Biochemist: This site on a Halomonas DUF2170 family protein mixes greasy side chains with acidic ones, across helices, strands and loops. How can a nanobody cover the former without stranding the latter away from water?

Target: MTSITSIKNDIAEHVMWNLDLQHDCIRITNDDEIDVYLAHHGHQIIIESLLFESDAVIDSASLNDHILRTHQLLPLSSVGIKNIGGVDYYIAFGALSSTSSSQDIIHEIDVLMSNIPKFVSAYSDHIRVGEPA

Starting nanobody, numbered sequentially rather than by an antibody scheme: QVQLQESGGGLVQAGGSLRLSCVASGRISVFAINVWFRQAPGKERKFVAAIFDSRTDYAESVKGRFTISRDNAKNTVHLQMNSLKPEDTAVYYCHSLNLSTGERYWGKGTQVTVSS

Predicted structure:
Amino acid sequence: MTSITSIKNDIAEHVMWNLDLQHDCIRITNDDEIDVYLAHHGHQIIIESLLFESDAVIDSASLNDHILRTHQLLPLSSVGIKNIGGVDYYIAFGALSSTSSSQDIIHEIDVLMSNIPKFVSAYSDHIRVGEPA
Amino acid sequence: QVQLQESGGGLVQAGGSLRLSCVASGRISVFAINVWFRQAPGKERKFVAAIFDSRTDYAESVKGRFTISRDNAKNTVHLQMNSLKPEDTAVYYCHSLNLSTGERYWGKGTQVTVSS
């Protein structure tokens, strides 16, 4: 349960997801083309999904306040901002102890995937829809 | 890799209506902004309408006349065009932007011709 390859092998026996081992994470994709990235760093397993880049947001201060007041209403998943390749993204994520069972890891991923549409819907009023930049 | 295919174009008299459809090769992503653009002969491609989740926006020139909608069960985006004018004559293109990946997809276009 302590290596990324071991985690991949353990969960692959119990899921219908596409699992792709990358550099230092697992890309996990469901039938709705939702990607979740699993990484293992020391004492923690992190799962995360990219929602949208911060440049797509009309008023980031307003959205950030709303997120901070509401993201805990969905189970097991949180929302944050992560810089990836010089670009800030809003992400949905979950965190587990590195000692977590494969059953717990699978459950966390399943919940995150089910929460993604809910987060998008909950925050869509803050997304610029008109002519793309 | 998503493929987009437009249909529903044709010749129509001014004041008439057309309904364009854009069928995606797979499920429309929850991250997708779906957009209609149009390009008149010798002109630049111009924004017409966009839809994301339940939210829509329109170019001022089509507001009140055109309606964009999305049918997720059929993986289809529609553009209902009412009160058509000769100025609406163009090739209409379906476009999709995935907000999570930044990936962009284009259809091949469908011709709309509005005669006076």

Structural biologist: We can compare candidates with the template, the best design so far. Every structure and outcome here is a model's prediction, not a measurement.

Biochemist: Take the binder replacements F31L/L99I. F31 in CDR1 rests against target L51, I116 and V120; L99 in CDR3 meets target F52. Does this undermine the template?

Structural biologist: Yes, predicted binding falls sharply, and no reliable pose emerges. Changed side-chain shapes may spoil the fit, but either replacement could be responsible.

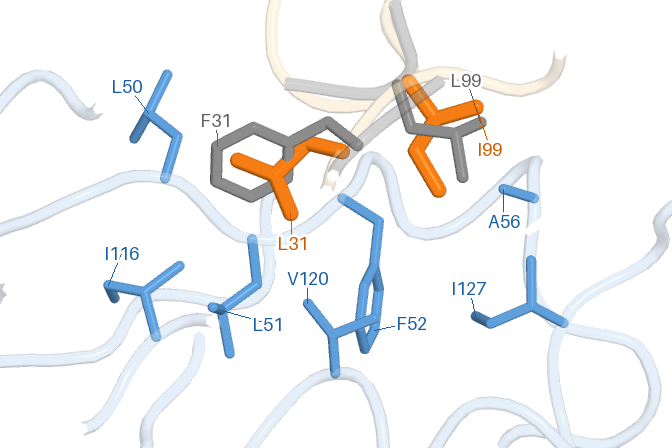
F31L/L99I near target L51, F52, I116 and V120, with old side chains gray, new ones orange and target residues blue. Throughout, dashed lines are the polar contacts of just the one model drawn; the text follows the consensus of the predictions, so the two can differ.

Biochemist: In R27K/S100P, R27 gives up a side chain salt-bridged to target D32, and S100 one hydrogen-bonded to target L50's backbone. What is expected?

Structural biologist: Binding is likely much impaired, with no trustworthy placement. Proline lacks serine's hydrogen-bond donors, and lysine has less reach than arginine; either might matter.

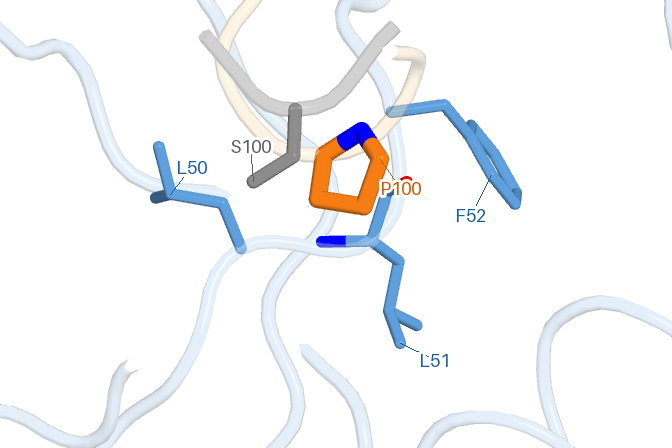
S100P beside target L50, L51 and F52.

Biochemist: How do you rate V35L/R104L? V35 has no lasting contact, and R104 grazes target P132 and A133.

Structural biologist: It hurts predicted binding. L35 reaches target P132 while L104 makes no consistent contact, which hardly explains the loss.

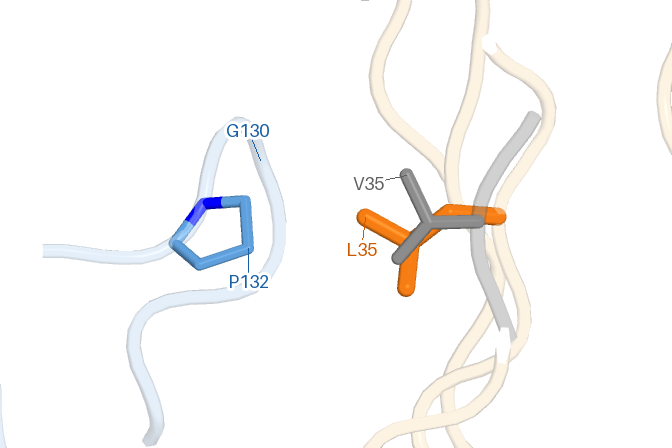
V35L near target G130 and P132.

Biochemist: Any penalty from F31H/S54Y? F31 covers its hydrophobic patch, while S54 in CDR2 holds nothing steadily.

Structural biologist: None; the model shows a gain, making this the template. H31 keeps target L51 and hydrogen-bonds to L50's backbone, as binder S100 stops doing so. Y54 hydrogen-bonds to target D125, and binder L99 pairs backbones with target E53. The added polar contacts may help, though neither replacement earns sole credit.

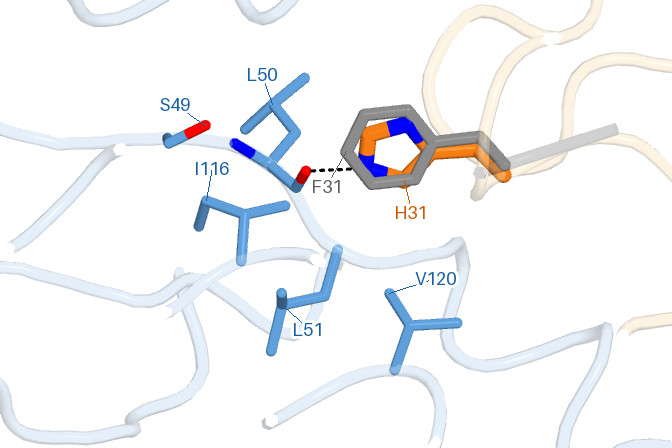
F31H beside target L50, L51, I116 and V120.

Biochemist: Does D57Y/R104F attach better? D57 lies against target V129 and G130, and R104 skims the target's tail.

Structural biologist: No, far less well in the prediction, which settles on no pose. Two rings replacing charged side chains might crowd the interface or disturb the nanobody itself.

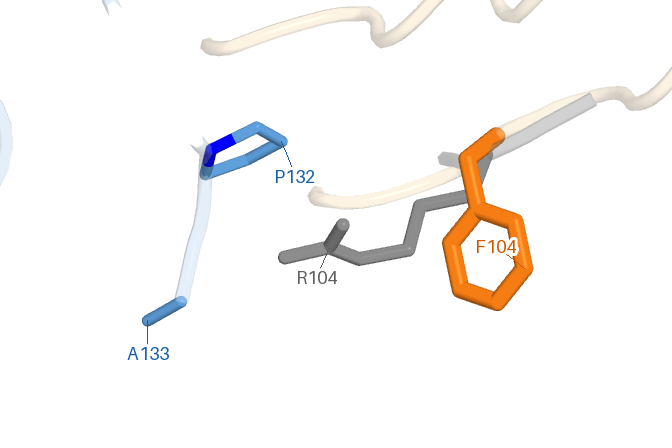
R104F, laid onto the template's pose, near target P132 and A133.

Biochemist: Should R55K/S100F worry me? R55 hydrogen-bonds to the backbone of target S124 and I127 and leans on D125 and V129. S100 touches target L50.

Structural biologist: Yes, binding is predicted to worsen greatly, leaving the pose uncertain. Lysine cannot reproduce arginine's spread of donors, and phenylalanine may be too large.

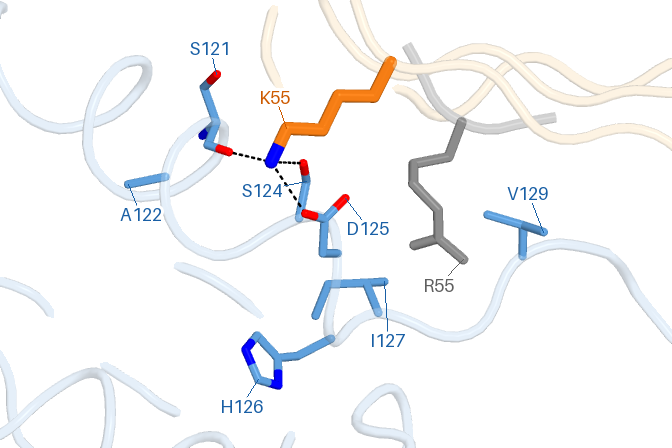
R55K near target S124, D125, I127 and V129.

Biochemist: Does H31F/R55V weaken the template? H31 engages target L50 and L51, and R55 has that backbone grip.

Structural biologist: Yes, severely in the model, with no convincing arrangement. The starting design accommodated F31, so I suspect valine, whose side chain cannot hydrogen-bond.

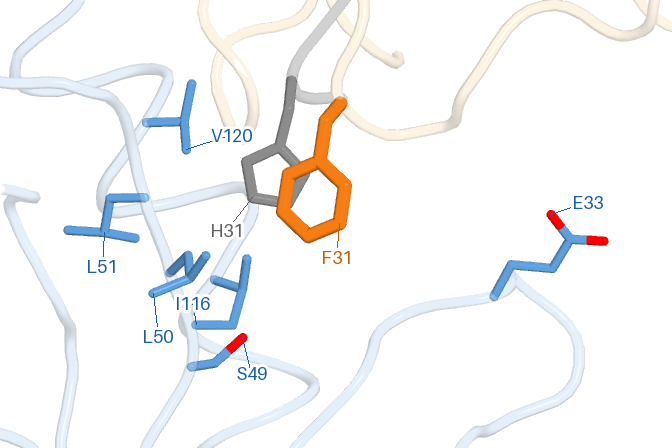
H31F beside target L50, L51, I116 and V120.

Biochemist: What about R55V/R104E, replacing the backbone-gripping arginine and the one brushing target P132 and A133?

Structural biologist: Likely much impaired, without a dependable pose. R55 is again implicated, though adding negative charge against an acidic target could contribute.

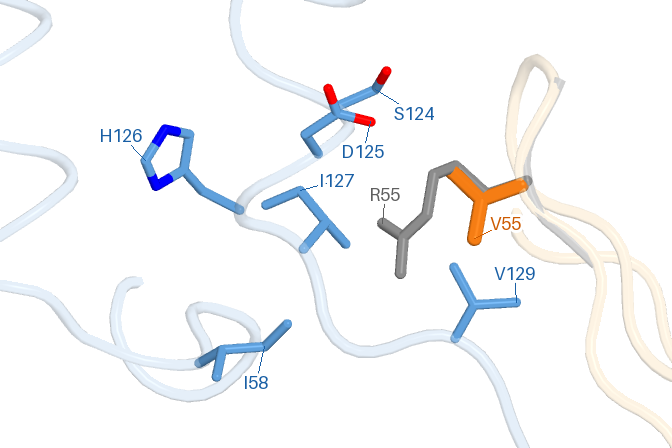
R55V, laid onto the template's pose, near target S124, D125, I127 and V129.

Biochemist: Does F52W/Y54A help or hurt? Binder F52 sits among target V120, S124, I127 and V129, and Y54 bonds to target D125.

Structural biologist: It hurts predicted binding badly, and no clear pose remains. Tryptophan may overfill that space, while alanine forfeits the hydrogen bond.

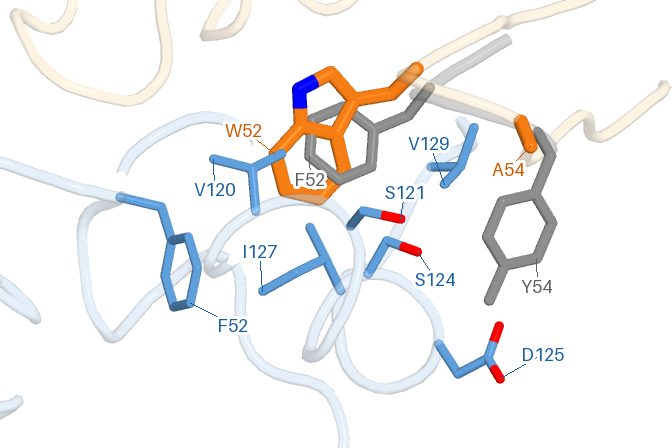
F52W/Y54A near target V120, S124, D125, I127 and V129.

Biochemist: Is there a cost to Y54N/L99Y? Y54 holds target D125; L99 touches target F52 and A56 and pairs backbones with E53.

Structural biologist: No predicted cost, and no bonus, so the template stays. N54 loses the bond. Y99 keeps the pairing and target A56, trades F52 for I127 and R128, and hydrogen-bonds to R128's backbone. Gains and losses may cancel.

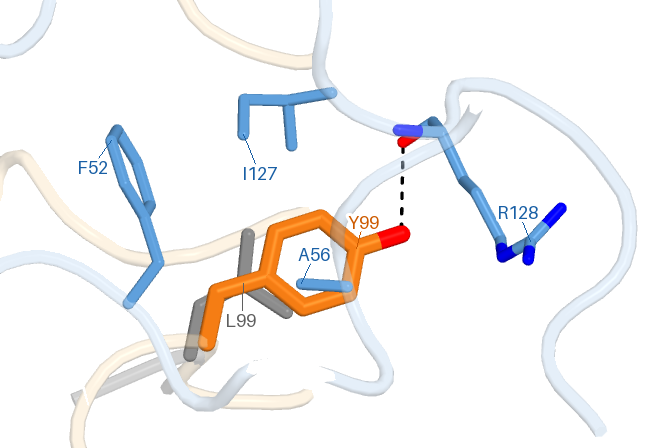
L99Y among target F52, A56, I127 and R128.

Biochemist: Does L97Y/S100A, both in CDR3, change attachment? L97 just brushes target P132, and S100 rests on target L50.

Structural biologist: It attaches better in the model and becomes the template. Y97 packs against target P132 and hydrogen-bonds to E53, while A100 keeps target L50. Tyrosine's reach and hydroxyl plausibly help, although alanine's share is unresolved.

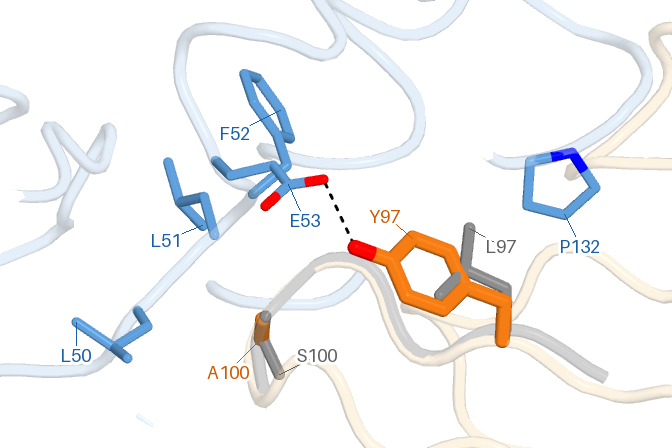
L97Y/S100A near target L50, E53 and P132.

Biochemist: Is A50D/T56N a concern? In CDR2, A50 meets target G130, and T56 scarcely reaches target V129.

Structural biologist: Yes, predicted binding is far worse. D50 touches target V129 and hydrogen-bonds to G130's backbone, while N56 has no stable partner. Burying a carboxylate may cost more than that bond repays.

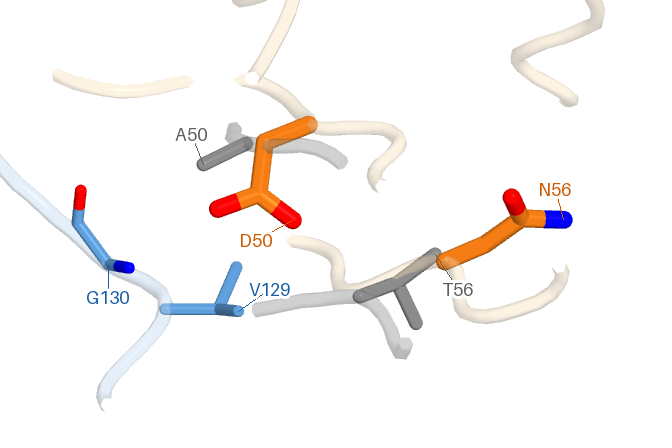
A50D/T56N beside target V129 and G130.

Biochemist: Does D53G/R55L undercut the template? D53 touches target S121 and hydrogen-bonds to S124, beside R55's backbone grip.

Structural biologist: Yes, modelled binding drops steeply, with no credible pose. Neither new side chain can hydrogen-bond, so CDR2 probably loses its hold on that helix end.

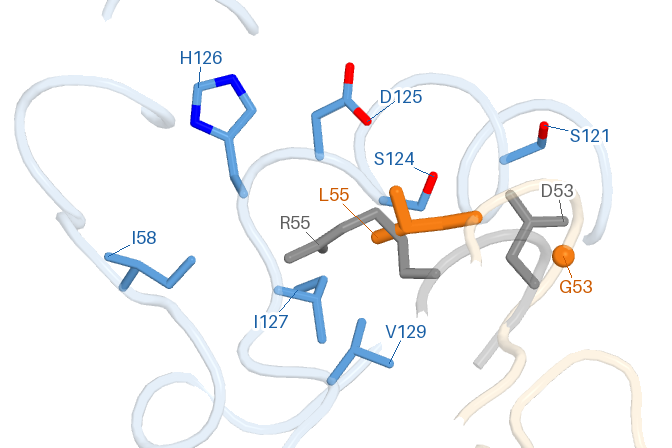
D53G/R55L near target S121, S124, D125 and I127.

Biochemist: What is expected of V35N/A100V? V35 now touches target P132, and A100 target L50.

Structural biologist: Likely comparable binding, so neither is kept. V100 retains target L50, and its backbone hydrogen-bonds to target Y89. N35 loses contact and binder D53 releases target S124, perhaps offsetting that gain.

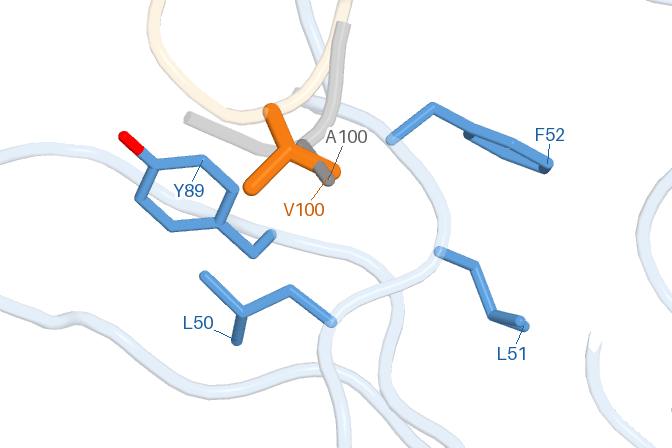
A100V beside target L50 and Y89.

Biochemist: Your rating of V30T/D53Y? V30 packs against target P117, and D53 engages target S121 and S124.

Structural biologist: It hurts greatly, by prediction. T30 only skims target P117 and its surroundings. Y53 lies on target P117, V120 and S121 without the S124 bond, suggesting that bulk substitutes poorly for the original fit.

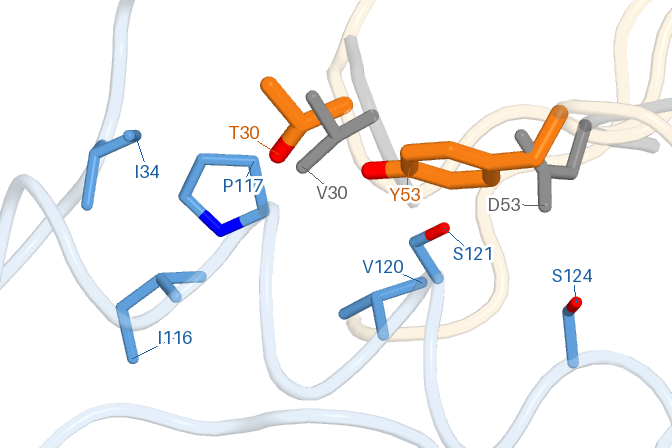
V30T/D53Y near target P117, V120, S121 and S124.

Biochemist: Any penalty from I33R/G102R? I33 in CDR1 grazes target R128 and G130; G102 in CDR3 has no regular partner.

Structural biologist: None; predicted binding improves, and both are kept. R33 hydrogen-bonds to target R128's backbone and lies along V129. R102 salt-bridges to target E53 and packs against V87 and Y89. Arginine offers both a greasy stem and a charged tip, which may suit both places.

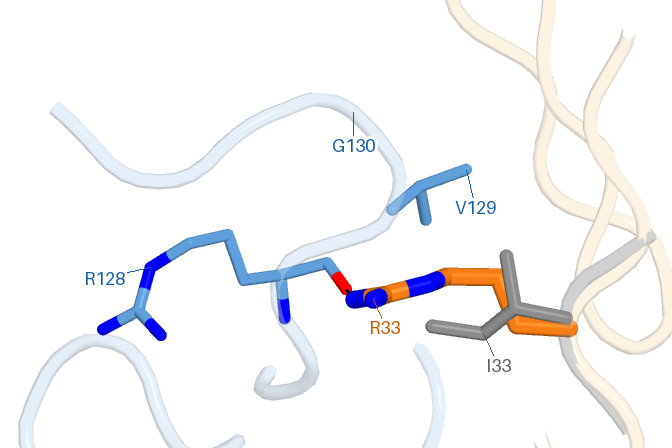
I33R beside target R128, V129 and G130.

Biochemist: Which design is best overall, and what does this target want?

Structural biologist: That last candidate, F31H/I33R/S54Y/L97Y/S100A/G102R relative to the start, has far better predicted binding and a confidently modelled interface.

Final nanobody: QVQLQESGGGLVQAGGSLRLSCVASGRISVHARNVWFRQAPGKERKFVAAIFDYRTDYAESVKGRFTISRDNAKNTVHLQMNSLKPEDTAVYYCHSYNLATRERYWGKGTQVTVSS

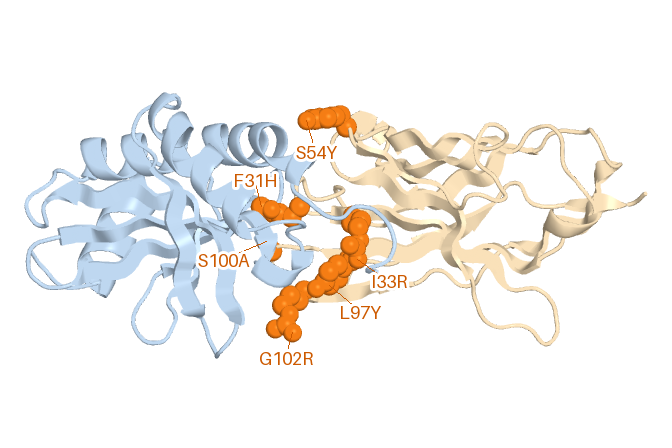
The final complex, target pale blue and binder pale orange, with side chains that differ from the start as orange spheres.

Structural biologist: The predictions favor hydrophobic packing ringed by polar partners. Binder F52 covers target V120, I127 and V129, V30 meets target P117, and framework F47 lies on target G130 and E131. The target's acids take donors: binder R27 for D32, Y54 and R55 for D125, and Y97 and R102 for E53. Exposed target backbone suits binder H31, R33, R55 and the main chain of L99, while binder D53 bonds to target S121 and S124.

They favor keeping binder position 100 modest, as alanine or valine, and avoiding proline or phenylalanine there, charge at 50, rings at 53 or 57, tryptophan at 52, and any loss of R55. Because replacements come in pairs, each single-position preference remains an inference.